# Tuning a minibinder against a YbaB/EbfC family protein

The target was a YbaB/EbfC family nucleoid-associated protein from Glycomyces.

Target sequence: MDFRGTDPEAAIERVAAWRARVDKMAADTRAMSERLEELRCTLGDPNRVVELTVDSGGMLLDLRFSERIRRIPPEEASRIVMETLGEARRRVSEETARVIGETMGEDSRAGQAIADRIRDRLVPAGPEGRR

Starting binder: MSIFDLFDDDDPDVFADVIAYIARSEKPLSKKEIREILEELRKNGLSDEGVEAVRALINFLQRR

The predicted pose of the binder on its target:
């Protein structure tokens, strides 16, 4: 085995493989971004008092009440909305992680960093999330 | 550590490391910084389509 240098044909193959990885990463990133931009979660509470929709950034896009809201004390209605919103954001976080794994690959360092960033925004852990 | 330091290493997966760096950055990148990063990625072999994909990702991650 020649240990002193790189075979010219092997070097060409390594450059081609590297460029293929670059092209794949770009395509995967585009696919991920497109799916995240269209991601929505619509969720209602068990007693059908509220229904809401959030996007991949956790933005509340829609909030609807049923006629049952008229029989709910205001404090309870607020609690139901906040609990339903929290659950919707948790589900979006899980779906976002799934989308990233499907597009970028389960072992992608970039994908893992993106998923972590989004999860931290959607489902804050500890005191900062309660402000 | 500057994001541009990632291009000085013999990192065979520099594009993934650049994206991970951007995703973990808490400070929004300026328009100038974004342009410089995309130019560096292009110099390191990213296609025009790839540059646009990374630009879109940065905008998504920095959306408030």
């Amino acid at each position: 085995m020649d240990f002193r240098g790189t075979d010219p044909e092997a070097a060409i193959e390594r450059v081609a493989a590297w460029r293929a990885r670059v092209d794949k990463m770009a395509a995967d990133t585009r696919a991920m971004s497109e799916r995240l931009e269209e991601l929505r979660c619509t969720l209602g509470d068990p007693n059908r008092v509220v229904e809401l929709t959030v996007d991949s950034g956790g933005m509340l896009l829609d909030l609807r009440f049923s006629e049952r809201i008229r029989r709910i004390p205001p404090e309870e209605a607020s609690r139901i909305v906040m609990e339903t919103l929290g659950e919707a954001r948790r589900r979006v976080s899980e779906e976002t992680a799934r989308v990233i794994g499907e597009t970028m690959g389960e072992d992608s360092r970039a994908g893992q960093a993106i998923a972590d960033r989004i999860r931290d925004r959607l489902v804050p852990a500890g005191p900062e999330g309660r402000r | 550590m500057s994001i541009f330091d990632l291009f000085d290493d013999d990192d065979p997966d520099v594009f993934a490391d650049v994206i991970a760096y951007i995703a973990r950055s808490e400070k929004p990148l300026s328009k100038k910084e974004i342009r410089e990063i995309l130019e560096e990625l292009r110099k390191n072999g990213l296609s025009d389509e790839g540059v646009e994909a990374v630009r879109a990702l940065i905008n998504f991650l920095q959306r408030r």

All structures and binding outcomes here were computed, not measured.

## Trial 1: A23->L, L46->M, A53->T, R63->Y

In helix 2, binder A23 sat against target A113 and I114, its backbone hydrogen-bonded to R117. Loop residue L46 grazed target V22 and A26. In helix 4, A53 met target R30, while R63 formed a salt bridge to target E37 and a backbone hydrogen bond to R121.

The binder bearing all four substitutions was predicted to fall far short of the reference, here the starting design. It could not be placed reliably on the target. Crowding at the alanine sites or the lost salt bridge might explain this, but no single change can be blamed.

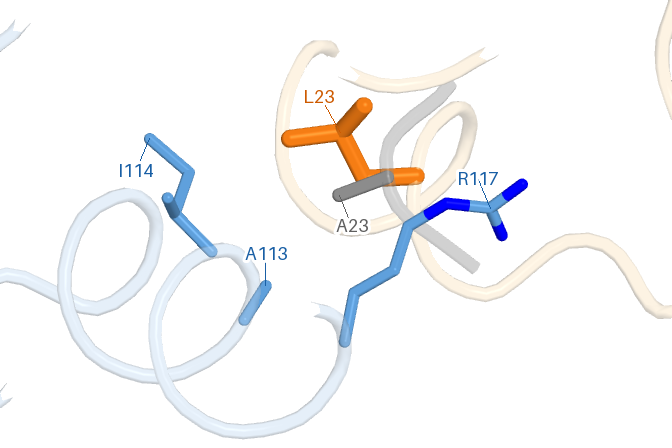
A23->L near target A113, I114 and R117, with the old side chain gray, the new one orange and target residues blue. The close-ups each come from a single predicted structure, whose polar contacts are dashed; the discussion ignores those that don't recur across predictions.

## Trial 2: F15->H, L57->Y, F60->Y, R63->E

Binder F15, in helix 2, lay against target W18, V22 and M25. In helix 4, L57 touched target T29 and I114, F60 touched L36, S56 and I118, and R63 paired with E37.

Against the reference, this variant was predicted to bind far more weakly, with no trustworthy pose. Three hydrophobic side chains became more polar and a negative charge replaced E37's partner, any of which could have hurt.

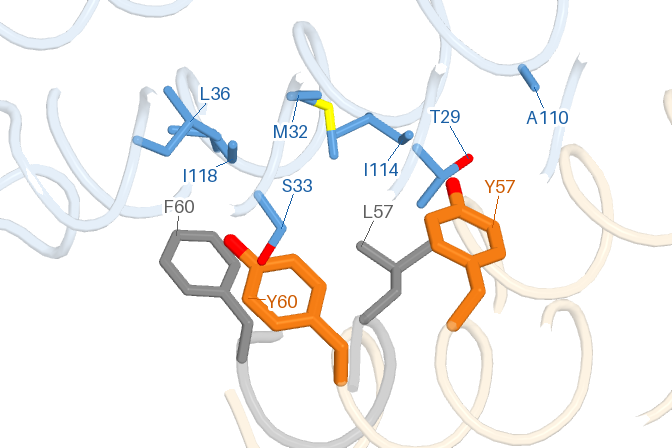
F60->Y and L57->Y among target T29, M32, S33, L36, A110, I114 and I118.

## Trial 3: L61->K

Binder L61, in helix 4, only brushed target I114, R117 and R121.

The substitution seemed to hurt predicted binding badly, leaving the binder's position uncertain. Lysine's positive charge was probably repelled by the two target arginines.

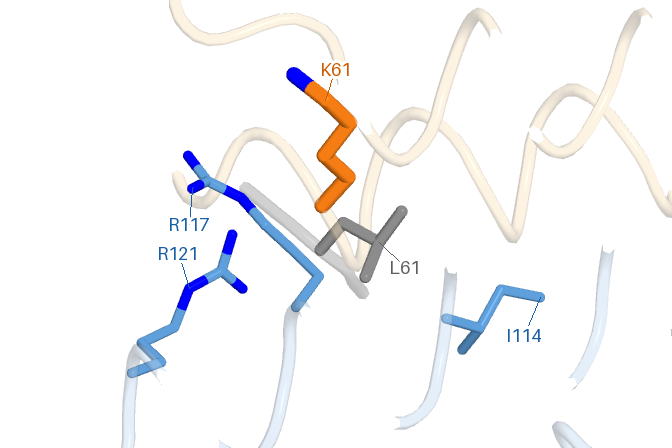
L61->K beside target I114, R117 and R121.

## Trial 4: I19->S

From helix 2, binder I19 rested on target A110 and I114.

For I19->S, the model expected binding to fall sharply and found no convincing complex. Small, polar serine likely left this hydrophobic patch poorly covered.

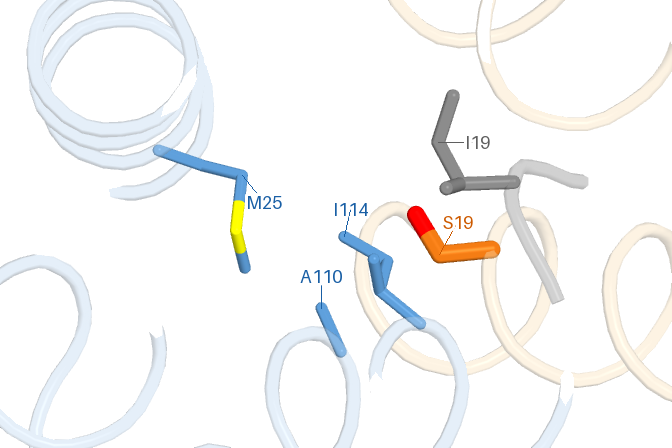
I19->S near target M25, A110 and I114.

## Trial 5: D13->N

Binder D13, in the loop before helix 2, formed salt bridges with target R21 and R109.

The binder bearing D13->N underperformed the reference in the prediction and lacked a dependable pose. Asparagine keeps roughly the same shape without the charge, suggesting that attraction to the arginines mattered at this stage.

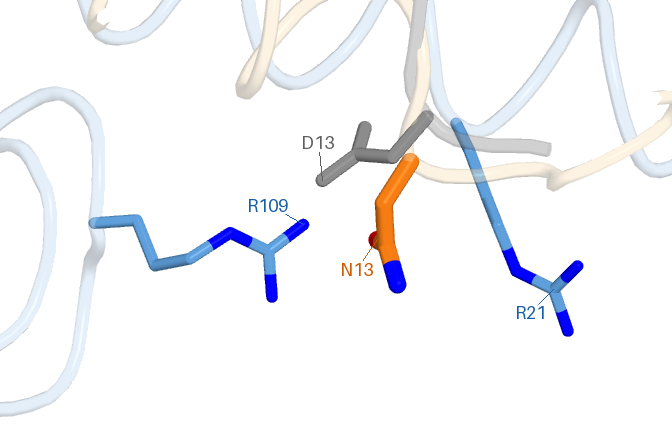
D13->N with target R21 and R109.

## Trial 6: P12->F

In the same loop, the backbone of binder P12 hydrogen-bonded to target R21.

Compared with the reference, P12->F was expected to bind far more weakly, and its placement was unresolved. A backbone contact alone doesn't explain that, though proline's rigidity may have held the loop in shape.

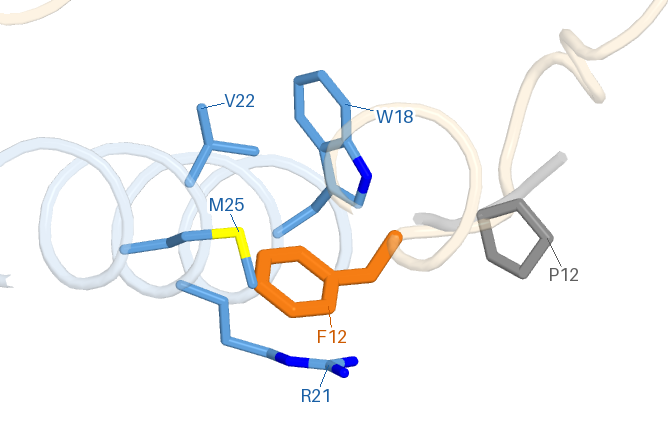
P12->F near target W18, R21, V22 and M25.

## Trial 7: A20->I

Binder A20, in helix 2, only just reached target R109, A110 and A113.

The substitution appeared to help predicted binding greatly, and the variant became the reference. Isoleucine settled against all three residues, probably filling space over the two alanines and the nonpolar stem of R109. Binder A23 lost contact with target I114, as did binder R24 with target A113.

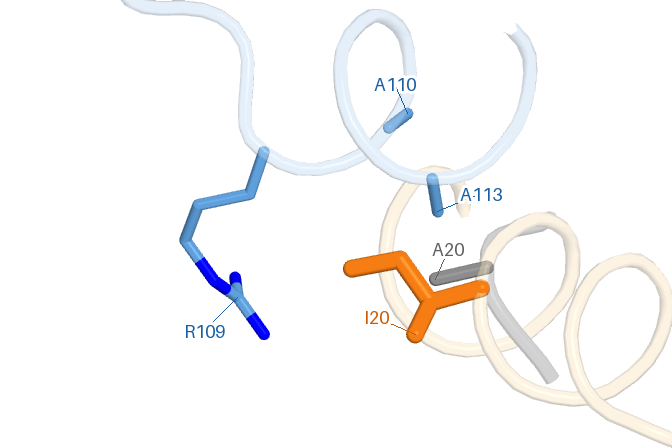
A20->I against target R109, A110 and A113.

## Trial 8: A16->E

One helical turn earlier, binder A16 touched target M25.

For A16->E, the model expected binding to rise, so it was carried forward. Glutamate kept the M25 contact, formed a salt bridge with target R109 and hydrogen-bonded to the backbone of R109 and A110. Those residues begin a target helix, where exposed backbone NH groups welcome a carboxylate, so this capping likely helped.

Among other shifts, binder D13 gave up its salt bridge to target R109, and binder A23 regained target I114.

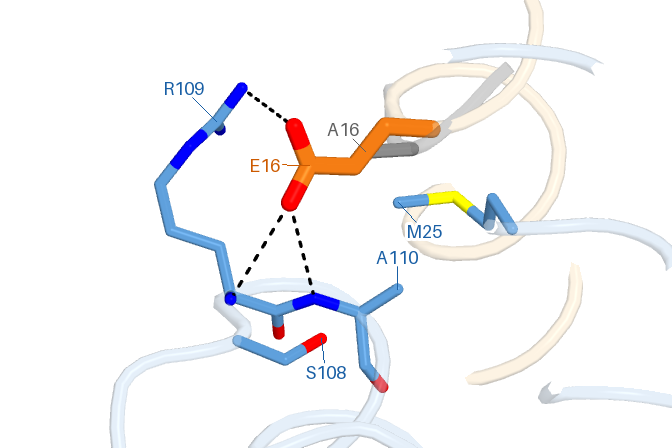
A16->E with target M25, S108, R109 and A110.

## Trial 9: A53->N

Binder A53 now lay against target T29 and R30.

The binder bearing A53->N was predicted to underperform the reference. Asparagine kept R30 but lost T29, and binder F60 slipped off target S56, despite some new contacts elsewhere. The larger, polar side chain may have fitted poorly where the helices approach closely.

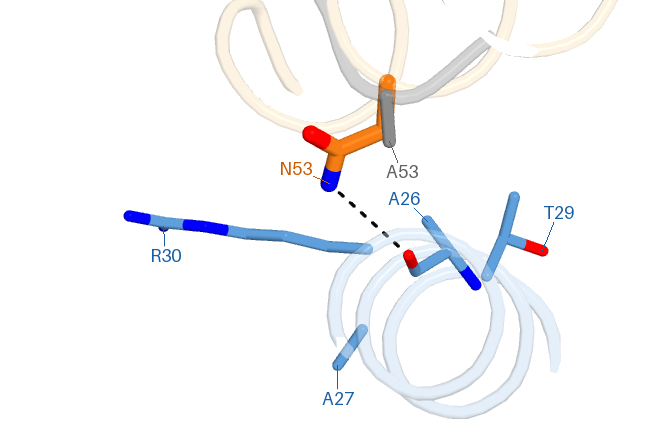
A53->N near target A26, A27, T29 and R30.

## Trial 10: L46->V

In the loop before helix 4, binder L46 made only glancing contact with target V22 and A26.

Set against the reference, L46->V was predicted to bind more tightly and took its place. Valine nestled against target V22, binder A53 shifted from target T29 and R30 to A26, and binder F60 reached target E37. The shorter side chain perhaps let helix 4 seat differently.

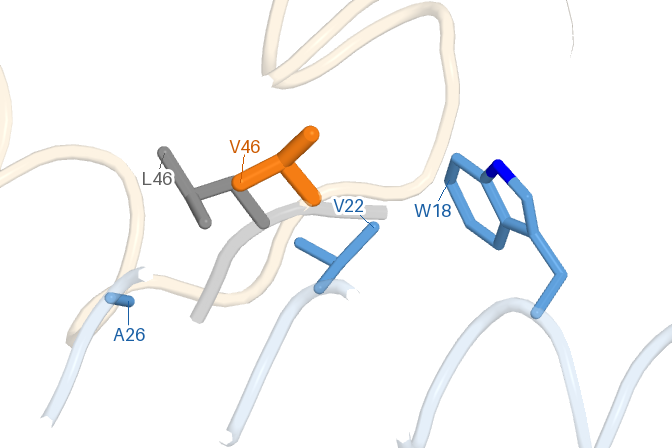
L46->V near target W18, V22 and A26.

## Trial 11: L57->Q

Binder L57 spanned target T29 and I114.

This substitution looked very damaging to predicted binding. Glutamine still touched both residues, but binder P12, I19 and F60 lost contacts with target W18, M25 and E37, respectively. Placing a polar amide in this largely hydrophobic site probably unsettled the wider interface.

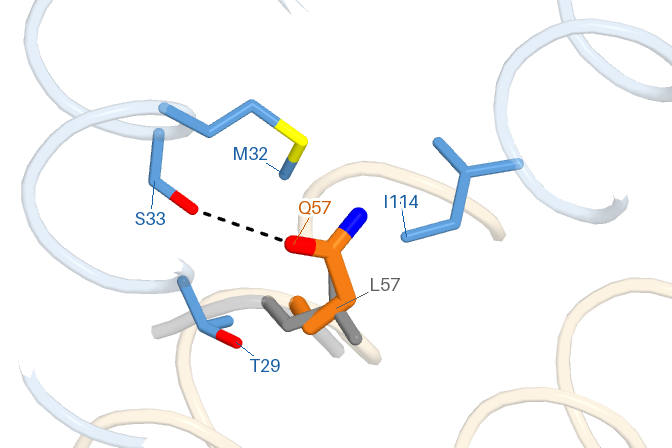
L57->Q among target T29, M32, S33 and I114.

## Trial 12: E26->P

Binder E26 sat in the loop after helix 2, without lasting contact with the target.

For E26->P, the model expected binding to hold, and the reference stayed. Proline also made no consistent contact, and the loop apparently tolerated its stiffness.

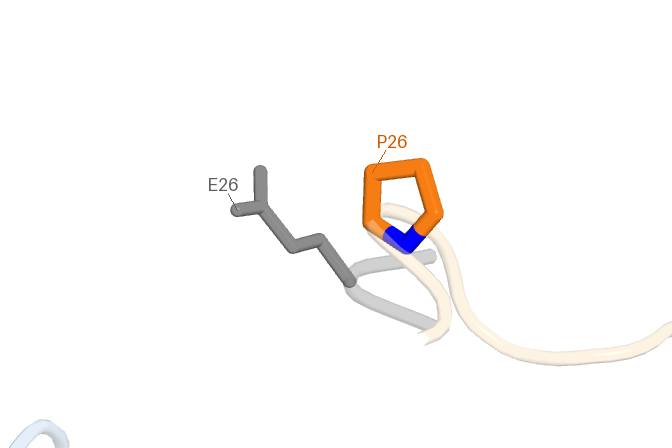
E26->P, with no target residue close enough to draw.

## Trial 13: R64->Q

The binder's last residue, R64, hydrogen-bonded to the backbone of target G57 and lay against the similarly charged R121.

The binder bearing R64->Q was predicted to perform like the reference and was not kept. Glutamine merely skimmed target M59 and R121. Relief from repulsion may have offset the lost hydrogen bond, or this terminus may matter little.

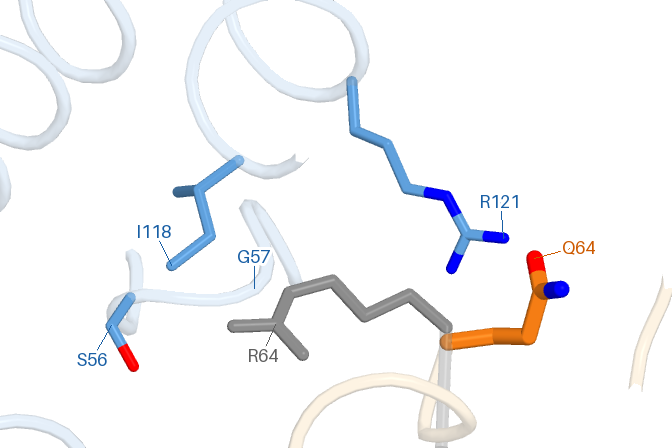
R64->Q near target S56, G57, I118 and R121.

## Trial 14: L61->D

By now, binder L61 touched target I118, and its backbone hydrogen-bonded to R121.

The L61->D variant and the reference were expected to bind about equally, so leucine stayed. Aspartate kept the backbone bond and formed salt bridges with target R117 and R121, but left I118. Charge pairing plausibly compensated for lost hydrophobic contact, which lysine could not have done in trial 3.

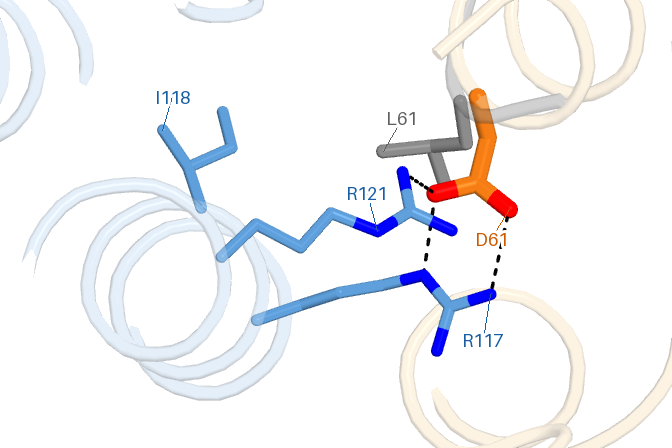
L61->D with target R117, I118 and R121.

## Trial 15: D13->N, R24->P, V46->I, A53->M

Binder D13 no longer engaged the target consistently, and R24, at the end of helix 2, grazed target A113 and R117. Binder V46 and A53 rested on target V22 and A26, respectively.

Together, these substitutions seemed to hurt predicted binding severely, and no reliable pose emerged. Proline could have distorted the helix, or the larger residues at 46 and 53 could have crowded the interface, but their effects can't be separated.

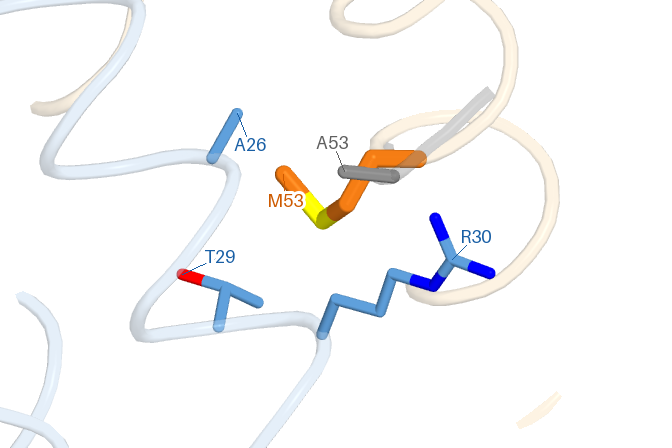
A53->M near target A26, T29 and R30.

## Trial 16: R64->Y

Binder R64 still bonded to the backbone of target G57, next to R121.

For R64->Y, the model expected binding to stay level, leaving the reference unchanged. Tyrosine hydrogen-bonded to target D55 and lay against G57, M59 and R121. As with glutamine, different contacts gave a similar result, suggesting a permissive position.

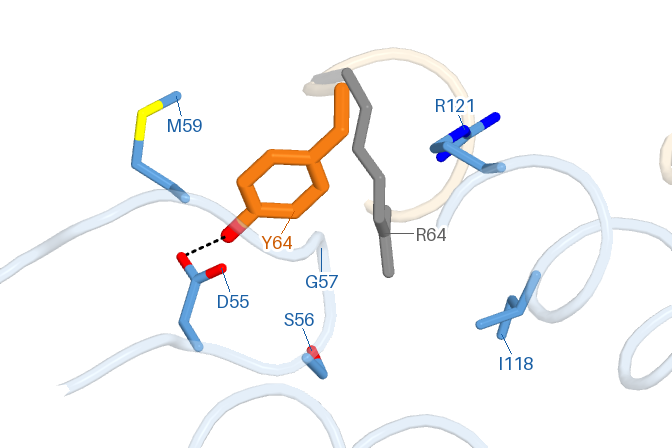
R64->Y among target D55, S56, G57, M59, I118 and R121.

## Trial 17: I20->V

Binder I20 covered target R109, A110 and A113.

The binder bearing I20->V matched the reference in the prediction, and isoleucine was retained. Valine reached the same residues, so a branched hydrophobic side chain larger than alanine appeared sufficient.

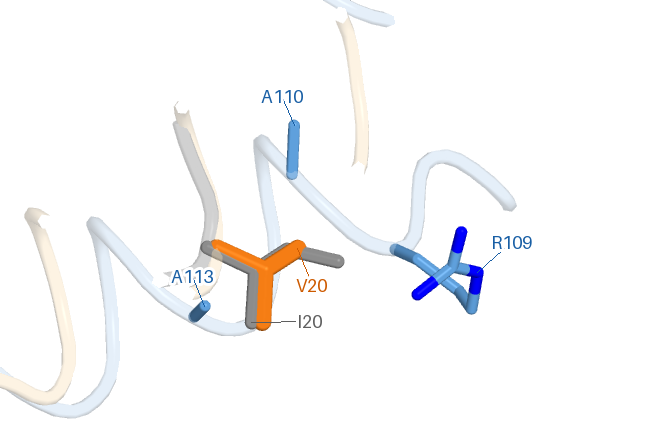
I20->V against target R109, A110 and A113.

## Trial 18: F15->Y, G50->S, A56->I, R64->Q

Binder F15 lay across target V22, M25 and A26. In helix 4, G50 brushed target A26 and A56 had no persistent partner, while terminal R64 contacted target G57 and R121.

Relative to the reference, this variant was predicted to bind more tightly and replaced it. Y15 preserved phenylalanine's contacts, S50 hydrogen-bonded to target D23, I56 lightly touched target R30 and S33, and Q64 rested on target G57. The backbone of binder E49 also gained a hydrogen bond to target R30. The new polar bonds may have helped, but no substitution can be credited individually, and R64->Q alone had looked neutral.

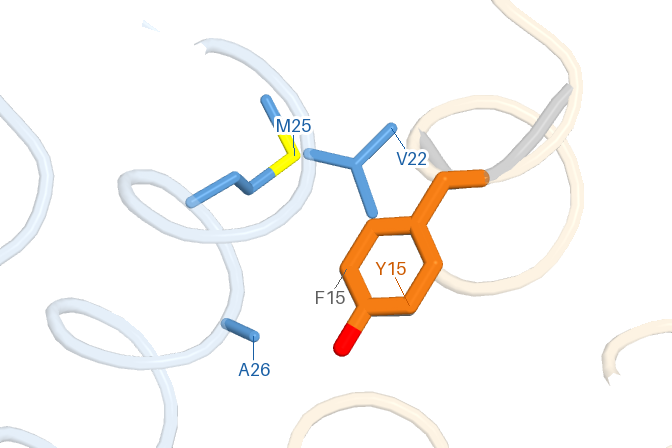
F15->Y against target V22, M25 and A26.

## What this target wants

The best design came from trial 18 and carried F15->Y, A16->E, A20->I, L46->V, G50->S, A56->I and R64->Q. It was predicted to bind far better than the starting design, with a confidently modelled interface.

Final binder: MSIFDLFDDDDPDVYEDVIIYIARSEKPLSKKEIREILEELRKNGVSDESVEAVRILINFLQRQ

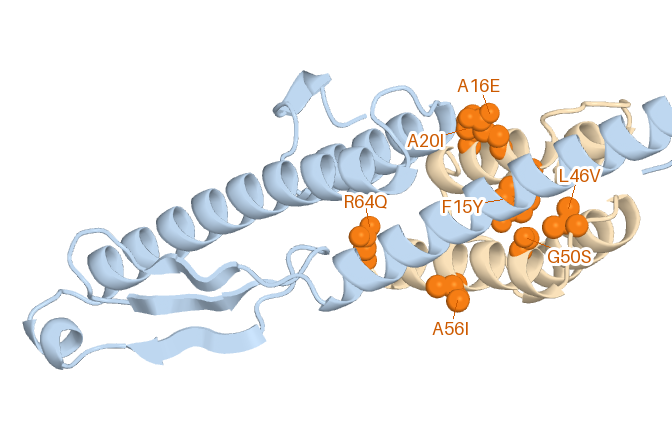
The final complex, with the target pale blue, the binder pale orange and side chains that differ from the start as orange spheres.

The predictions favor a hydrophobic face built from binder helices 2 and 4. I19 and L57 meet target I114, and isoleucine or valine at 20 covers target R109, A110 and A113. Aromatic residues at binder 15 and 60 and small alanines at 23 and 53 accompany them in the best design, although only position 53 was tested alone. At 46, valine is preferred to leucine against target V22.

Around this face, the predictions favor acidic partners for target R109, especially binder E16, which also caps the target helix. Binder R63 pairs with target E37, and S50 with target D23, though neither contribution was isolated. Position 61 accepts leucine or aspartate, while 26 and 64 appear forgiving.

The predictions argue against polar replacements at binder 19, 53 and 57, a positive charge at 61, phenylalanine in place of P12, and neutralizing D13 while it pairs with the target's arginines.